# Questions for a Nanobody Facing the Major Sperm Protein

The target is the major sperm protein from Rhabditida.

Target sequence: MANEKPIAKTAIKDMANRPDEPPFQLKLEPDSKIVFVGAKLDKGTTIVDIKITNTSPDRQTFKIKCTSNEIFRVRPPLGYIEAGEVAVIKVSFTAKSVPESYKHFFAMYHSKSIETKPPRQVWSAAFKAEGVKRLWCCFKKETGESFTAADGKVIAALEKKEEAKK

Starting design, a nanobody, with each chain numbered sequentially: QVQLVESGGGLVQAGGSLRLSCGASGTTVSEINMGWYRQASGKQRELVASIIDETLIIYADSVKGRFTISRDNAKNTVYLQMNSLKPEDTAVYYCKAYNYYGVIKLSYWGQGTQVTVSS

Here is the predicted structure of the unmutated complex.
């Protein structure tokens, strides 16, 4: 039965990198947005897995940042990935109020690294990543619909911008 | 205890074929990430082929089109089929397995099997 109305027929574009940030070069799952799904997202904790697969020939280090350390936790927030291997990162959402989709994001950073020290010591303020990607956060009910009514307004505004660019 | 035992190495002429086997015990090969790595004399260990989860396979550029990694769940074994072998493929080949238990990564290596490709 095909009675579904998609909330947005046009996919919302990935969040853009800053002008000086090179594109992410490893395989990322998910690769566009992090979707928290649940009937009661404002109760308890919801966890989503992020997988980073090092498809390069070199060892990689990664770092993950988020827009709010009050409602999100990342485990682990940084580490190493050997060539041809996958890292599994668990992202938790816990809040009494569910924010609008497309307001919060996670920033994913990676760089080639041959270091033997803890990753925290590699990621200094002056260190420049070789790849960056930002993933929007979305909040949905188990039915697939947006968790808050405000998501519809954000999605509609983004669709109008896309059409105007034609 | 997870144990990995490689076999199937040996001496082969350039252009020939070998199939390496990595027999696993203490784990199920369909439930763990598996890979083949190699180390030539005087060089660092490098990726050859990797199977991640059920469907993602990664090959080093130098072996694409010549090598195939596969699993046999009934025999609890991962294979590396090596065709069109070149002298540059000479190395000790290692099987590796790893999995995540929550956020903790546990990794296991086999003892290695020598592959020598004569010109």
């Amino acid at each position: 039965m095909a009675n579904e109305k998609p909330i947005a027929k046009t996919a919302i574009k990935d969040m853009a990198n800053r002008p000086d940030e090179p594109p992410f070069q490893l395989k990322l799952e998910p690769d566009s947005k992090i979707v928290f799904v649940g009937a009661k997202l404002d109760k308890g904790t919801t966890i989503v897995d992020i997988k980073i697969t090092n498809t390069s020939p070199d060892r990689q280090t990664f770092k993950i940042k988020c827009t709010s350390n009050e409602i999100f936790r990342v485990r682990p927030p940084l580490g190493y990935i050997e060539a041809g291997e996958v890292a599994v990162i668990k992202v938790s959402f816990t809040a009494k109020s569910v924010p609008e989709s497309y307001k919060h994001f996670f920033a994913m950073y990676h760089s080639k690294s041959i270091e033997t020290k803890p990753p925290r010591q590699v990621w200094s303020a002056a260190f420049k990543a070789e790849g960056v990607k930002r993933l929007w956060c979305c909040f949905k009910k188990e039915t697939g619909e947006s968790f808050t009514a405000a998501d519809g307004k954000v999605i509609a505004a983004l669709e109008k911008k896309e059409e105007a660019k034609k | 205890q997870v144990q990995l035992v490689e076999s199937g190495g040996g001496l082969v002429q350039a252009g020939g074929s070998l199939r390496l086997s990595c027999g696993a015990s203490g784990t199920t090969v369909s439930e763990i990430n598996m890979g083949w790595y190699r180390q030539a004399s005087g060089k660092q260990r490098e990726l050859v082929a990797s199977i991640i989860d059920e469907t993602l396979i990664i090959y080093a550029d130098s072996v694409k089109g010549r090598f195939t990694i596969s699993r046999d769940n009934a025999k609890n074994t991962v294979y590396l089929q090596m065709n069109s072998l070149k002298p540059e493929d000479t190395a000790v080949y290692y099987c590796k397995a790893y999995n995540y238990y929550g956020v903790i990564k546990l990794s296991y290596w086999g003892q290695g099997t020598q592959v020598t490709v004569s010109s």

Everything said here about structure and binding is inferred by computation, not observed in an experiment.

## CDR2 beside CDR3

What happens with Asp53→Gly + Val103→Ile? In the starting design, the first current lead, Asp53 in CDR2 forms a salt bridge with the target's Lys51, while Val103 in CDR3 packs against the target's Arg75.

Result: Predicted affinity rises, and this design becomes the current lead. Gly53 has no steady target contact, while Ile103 reaches both Arg75 and Lys90 of the target. The larger Ile may help, but the pair was tested together, so neither substitution can claim the gain.

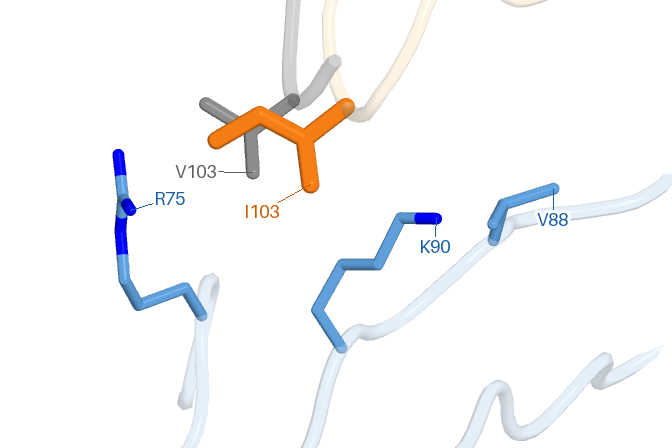
Close-up of Val103→Ile, with the old side chain gray, the new one orange and the target's Arg75, Val88 and Lys90 blue. The close-ups each come from a single predicted structure, whose polar contacts are dashed; the discussion ignores those that don't recur across predictions.

Can three contact residues change at once, as Ile52→Val + Ile58→Ser + Tyr100→Trp? In CDR2, Ile52 packs on the target's Glu85 and Val86, and Ile58 on its Thr55 and Gly84. In CDR3, the Tyr100 side chain hydrogen-bonds to the backbone of the target's Val86 and packs along Val86, Ala87 and Val88.

Result: Predicted affinity falls sharply, so the current lead stays. The model no longer offers a placement it trusts, and no new contacts can be read. Small, polar Ser58 probably suits a greasy contact less well than Ile, though the three changes cannot be separated.

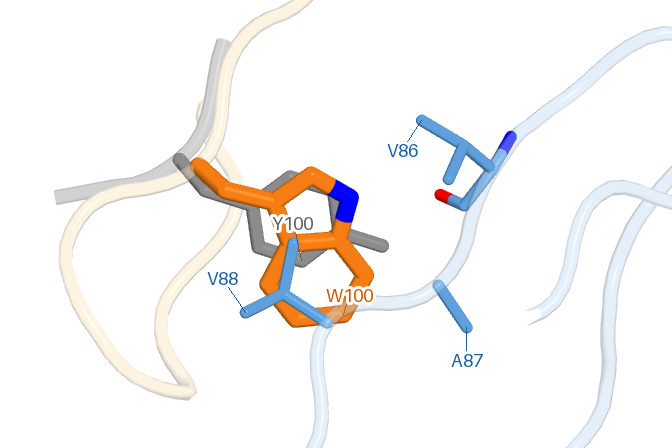
Close-up of Tyr100→Trp, with the variant laid onto the earlier design's pose beside the target's Val86, Ala87 and Val88.

What does CDR2 gain or lose from Thr55→Asp + Leu56→Phe? The binder's Thr55 has no steady contact; its neighbor Leu56 packs on the target's Lys27 and Thr53.

Result: Predicted affinity holds about level, and the lead is unchanged. Asp55 still touches nothing steadily. Phe56 keeps both of Leu's contacts and adds the target's Thr55, probably because its ring is larger, yet the added contact brings no predicted benefit in this pair.

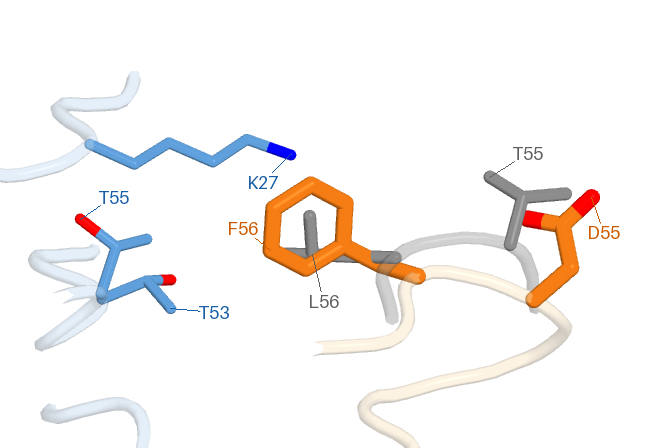
Close-up of Leu56→Phe and Thr55→Asp, with the target's Lys27, Thr53 and Thr55.

How does the interface respond to Leu56→Asp + Tyr98→Leu? Leu56 sits against the target's Lys27 and Thr53. Tyr98, in CDR3, packs on the target's Glu85 and Val86, and its side chain hydrogen-bonds to the backbone of Val86.

Result: There is a large fall in predicted affinity; the current lead remains. The binding pose is no longer reliable. Leu98 cannot make the side-chain hydrogen bond that Tyr98 made, a likely part of the loss, but Asp56 may contribute too.

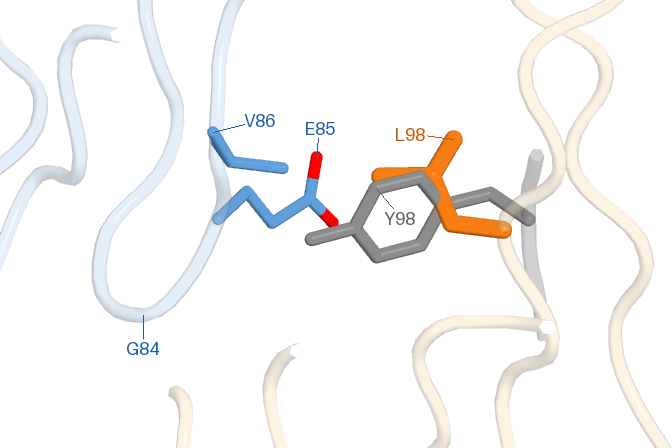
Close-up of Tyr98→Leu, with the variant laid onto the earlier design's pose near the target's Gly84, Glu85 and Val86.

## CDR3 and its neighbors

What if Ser50→Gly + Tyr98→Thr + Tyr100→Arg are combined? The Ser50 side chain, in CDR2, hydrogen-bonds to the backbone of the target's Gly84 and packs there. Tyr98 and Tyr100 each hydrogen-bond to the backbone of the target's Val86, with Tyr98 also on Glu85 and Tyr100 also on Ala87 and Val88.

Result: Predicted affinity drops by a wide margin, and the lead is kept. No dependable pose emerges. Gly50 has no side chain to hydrogen-bond with, and both aromatic rings are gone; any of these losses could matter.

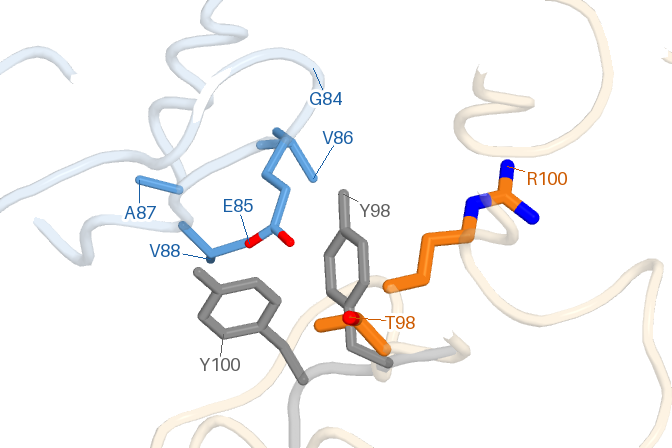
Close-up of Tyr100→Arg and Tyr98→Thr, with the variant laid onto the earlier design's pose near the target's Gly84, Glu85, Val86, Ala87 and Val88.

Does Leu56→Phe behave differently in the pair Leu56→Phe + Leu106→Asn? Leu56 again starts on the target's Lys27 and Thr53, whereas Leu106 in CDR3 has no steady target contact.

Result: No real change in predicted affinity appears, and the current lead stands. Phe56 once more adds the target's Thr55, and Asn106 remains without a steady contact. The contacts do not show why the extra packing fails to count.

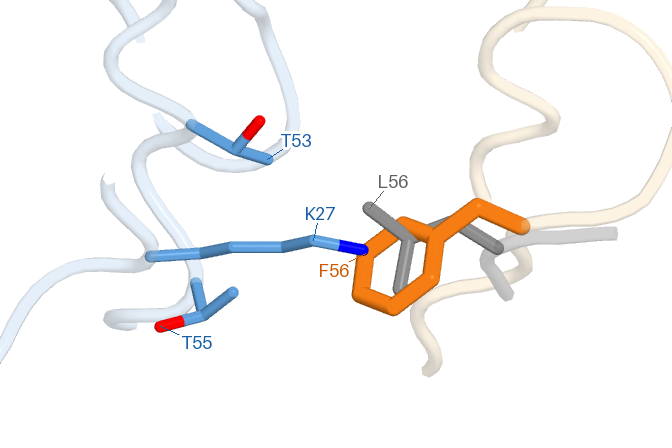
Close-up of Leu56→Phe, with the target's Lys27, Thr53 and Thr55.

How much rests on the hydroxyl of Tyr100, in Asn33→Thr + Ile58→Arg + Tyr100→Phe? Asn33 in CDR1 only grazes the target's Val86, Ile58 packs on its Thr55 and Gly84, and Tyr100 holds Val86, Ala87 and Val88.

Result: Predicted affinity falls heavily, leaving the lead in place. The modelled pose is too uncertain to read. Phe keeps the ring but lacks the hydroxyl needed for the hydrogen bond, which may hurt; charged Arg58 is an equally open suspect.

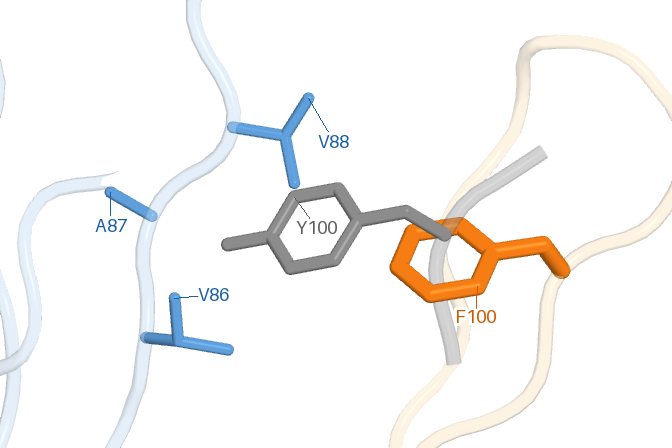
Close-up of Tyr100→Phe, with the variant laid onto the earlier design's pose near the target's Val86, Ala87 and Val88.

Is the longer side chain at 103 needed, judging by Val29→Ile + Ile103→Val? Val29 in CDR1 has no steady target contact, and Ile103 packs on the target's Arg75 and Lys90.

Result: Predicted affinity stays about where it was, and so does the lead. Val103 keeps both contacts, and Ile29 makes none. Either greasy side chain seems able to serve at 103, which leaves the source of the first gain open.

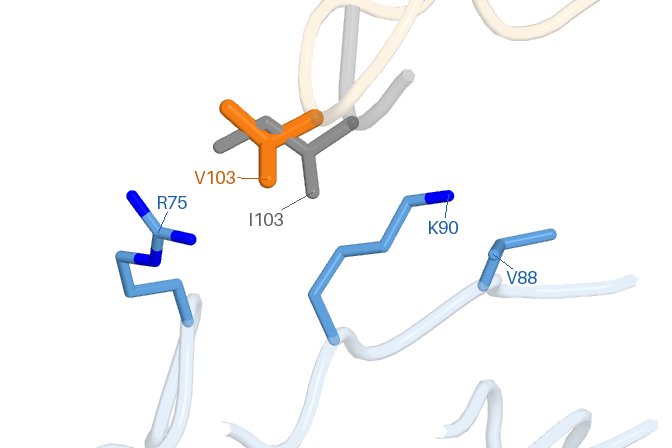
Close-up of Ile103→Val, with the target's Arg75, Val88 and Lys90.

## CDR1 and the rim of CDR2

What does Ile32→Leu + Leu56→Phe do? Ile32 in CDR1 has no steady contact with the target, and Leu56 lies on the target's Lys27 and Thr53.

Result: Predicted affinity rises, and this design takes over as the current lead. Phe56 gains the target's Thr55, Leu32 still touches nothing steadily, and framework Tyr37 loses its hydrogen bond to the target's Glu85. Phe56 brought no gain in its two earlier pairings, so the rise may depend on Leu32 or on the combination.

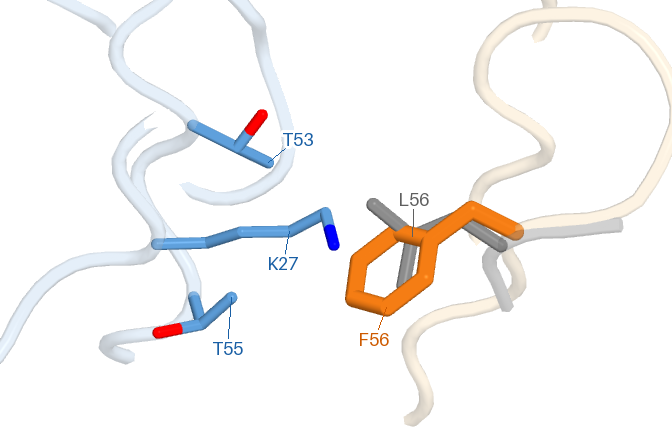
Close-up of Leu56→Phe, with the target's Lys27, Thr53 and Thr55.

Are two positions without steady contacts open to negative charge, as in Thr55→Asp + Tyr101→Asp? These binder residues lie in CDR2 and CDR3.

Result: Predicted affinity is essentially unchanged, and the lead holds. Neither Asp finds a steady partner on the target, which fits the flat outcome.

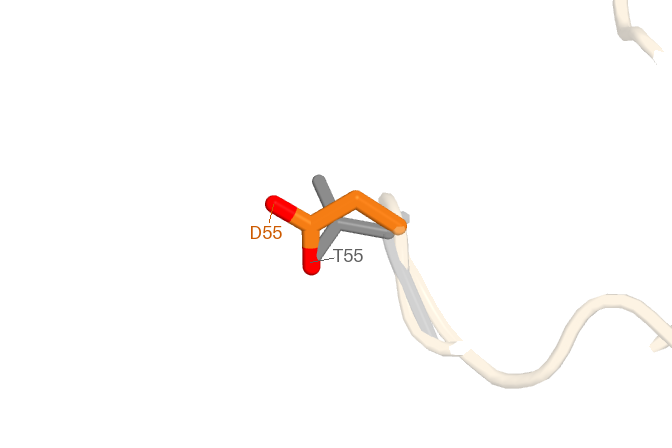
Close-up of Thr55→Asp, with no target residue close enough to be drawn.

What follows from Lys96→Asn + Tyr100→Ser in CDR3? Lys96 packs on the target's Glu85 and forms a salt bridge with it; Tyr100 hydrogen-bonds to the backbone of Val86 and packs on Ala87 and Val88.

Result: Predicted affinity falls a long way, and the current lead survives. The binder moves to a different pose, where Asn96 packs on the target's Pro19 and Ser100 only grazes Asp14, Met15, Ala16 and Trp136. Asn carries no charge to pair with Glu85, and Ser has no ring, so both losses may loosen the original pose.

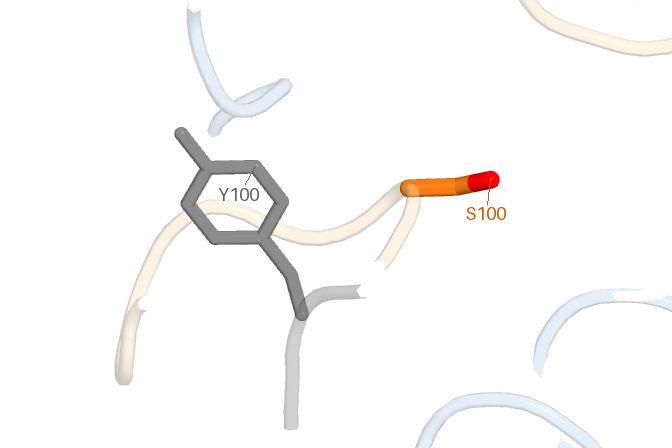
Close-up of Tyr100→Ser, with the old binder laid onto the new pose and no target residue close enough to be drawn.

Can Asn33→Phe + Ile58→Gln be accommodated? Asn33 lightly brushes the target's Val86, and Ile58 packs on Thr55 and Gly84.

Result: A steep fall in predicted affinity follows, with the lead unchanged. The model gives no firm pose. Polar Gln may be a poor replacement for greasy Ile, but bulky Phe33 could be responsible instead.

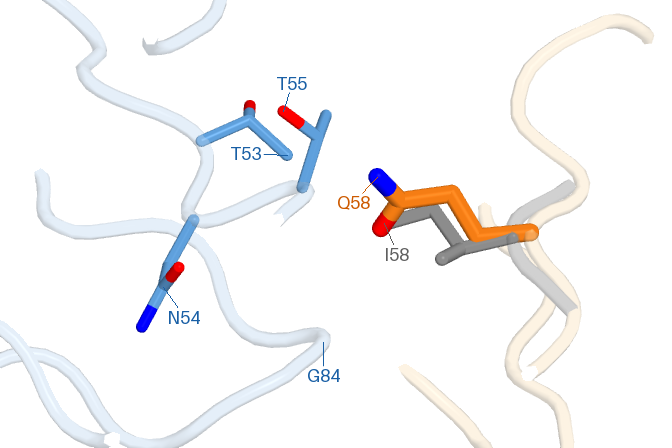
Close-up of Ile58→Gln, with the variant laid onto the earlier design's pose near the target's Thr53, Asn54, Thr55 and Gly84.

How does CDR2 fare with Ile52→Val + Phe56→Leu, alongside Leu106→Asn? Ile52 touches the target's Thr53, Glu85 and Val86; Phe56 covers Lys27, Thr53 and Thr55; Leu106 has no steady contact.

Result: Predicted affinity falls, though not drastically, and the lead stays. Val52 keeps only Val86, Leu56 gives up Thr55, and Asn106 touches nothing steadily. Tyr37 regains its hydrogen bond to Glu85. The smaller side chains probably cover less of the target.

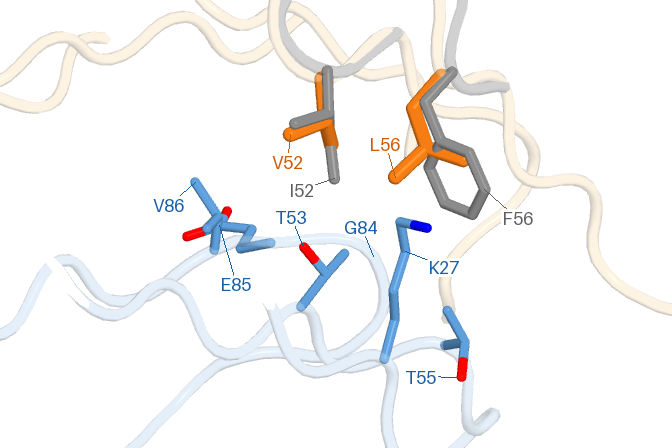
Close-up of Ile52→Val and Phe56→Leu, with the target's Lys27, Thr53, Thr55, Gly84, Glu85 and Val86.

## Away from the contacts and back to the core

Do positions without steady target contacts matter, in Thr28→Pro + Met34→Ala + Leu106→His? The first two lie in CDR1, the third in CDR3.

Result: Predicted affinity rises, and this design becomes the current lead. None of the new residues gains a steady contact, so the contacts do not explain the improvement.

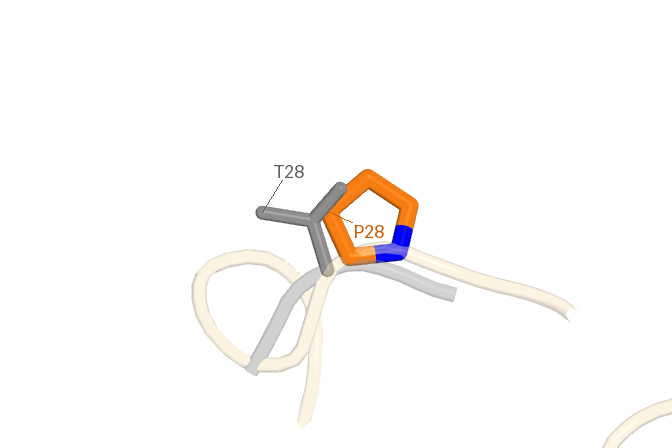
Close-up of Thr28→Pro, with no target residue close enough to be drawn.

Can a different aromatic ring work in Ile58→Val + Tyr100→Trp? Ile58 packs on the target's Thr55 and Gly84, and Tyr100 on Ala87 and Val88 while hydrogen-bonding to the backbone of Val86.

Result: Predicted affinity falls far, and the lead remains. Trp100 retains all of Tyr's listed contacts, but Val58 loses Gly84 and Ile103 loses Pro76. Val's smaller size may explain the first loss; the contacts alone hardly account for so large a fall.

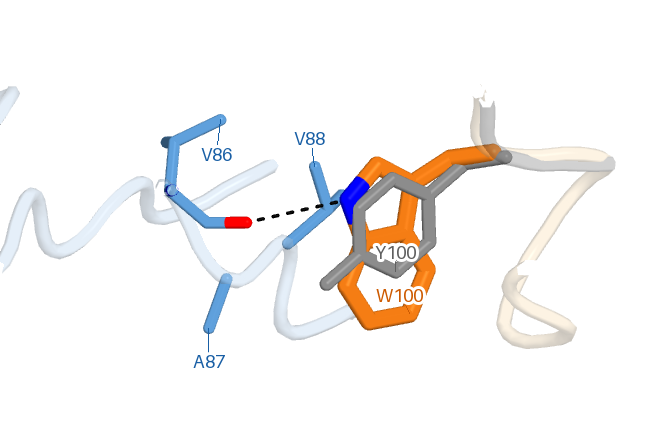
Close-up of Tyr100→Trp, with the target's Val86, Ala87 and Val88.

What becomes of Ser50→Tyr + Tyr100→Gly + Gly102→Glu? Ser50 is bonded to the backbone of the target's Gly84, Tyr100 holds Val86, Ala87 and Val88, and Gly102 in CDR3 just meets Val88 and Lys90.

Result: Predicted affinity plunges, and the lead is retained. No credible pose is left to interpret. Gly100 offers neither ring nor hydroxyl, a plausible weakness, though bulky Tyr50 and charged Glu102 arrive with it.

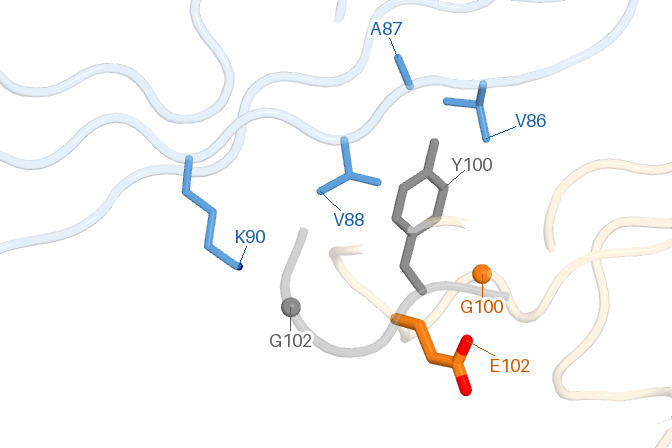
Close-up of Tyr100→Gly and Gly102→Glu, with the variant laid onto the earlier design's pose near the target's Val86, Ala87, Val88 and Lys90.

With Tyr100 left intact, what does Ser50→Gly + Tyr98→Thr do? Ser50 bonds to the backbone of the target's Gly84, and Tyr98 to that of Val86 while packing on Glu85 and Val86.

Result: Predicted affinity again falls sharply, and the lead is not displaced. The pose is unreliable here too. Changing Tyr100 is therefore not required for a collapse; losing Ser50's hydroxyl, Tyr98's ring or both may be enough.

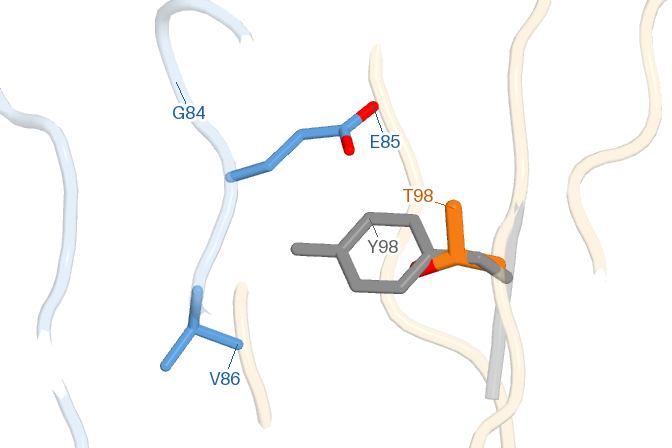
Close-up of Tyr98→Thr, with the variant laid onto the earlier design's pose near the target's Gly84, Glu85 and Val86.

The best design overall is the one that introduced Pro28, Ala34 and His106. It also carries Leu32, Gly53, Phe56 and Ile103, and its predicted affinity is far above that of the start.

Final design: QVQLVESGGGLVQAGGSLRLSCGASGTPVSELNAGWYRQASGKQRELVASIIGETFIIYADSVKGRFTISRDNAKNTVYLQMNSLKPEDTAVYYCKAYNYYGIIKHSYWGQGTQVTVSS

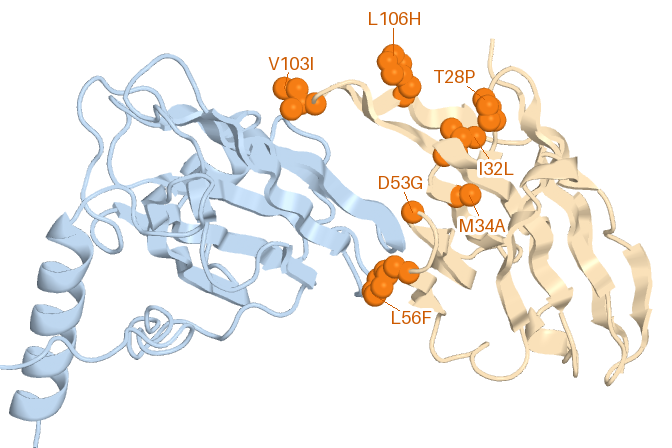
The whole final complex, with the target pale blue, the binder pale orange and the side chains that differ from the start shown as orange spheres.

## What this target wants from a binder

The predictions favor keeping Tyr at 98 and 100, where a ring and a hydroxyl together serve the target's strand from Glu85 to Val88. Every replacement tried at either position came with a large predicted fall, though never alone. They also favor small, hydroxyl-bearing Ser50 beside the target's Gly84, with the same caution.

In CDR2, they favor greasy Ile at 52 and 58; polar, charged or smaller replacements appeared only in designs that fell. Position 56 suits a greasy side chain, with Phe reaching further than Leu but not always helping. At 103, Ile and Val both seem workable.

Lys96 matches the target's Glu85 in charge, and giving it up together with Tyr100 shifted the pose. Lys105, never varied, pairs with the same Glu. By contrast, the salt bridge from Asp53 to the target's Lys51 looks dispensable.

Positions 29, 55 and 101 tolerate the changes tried. Gains tied to 28, 34 and 106 show that residues without steady contacts can still matter, for reasons the contacts leave open. Above all, the predictions advise against disturbing Ser50, Ile58 and the two tyrosines.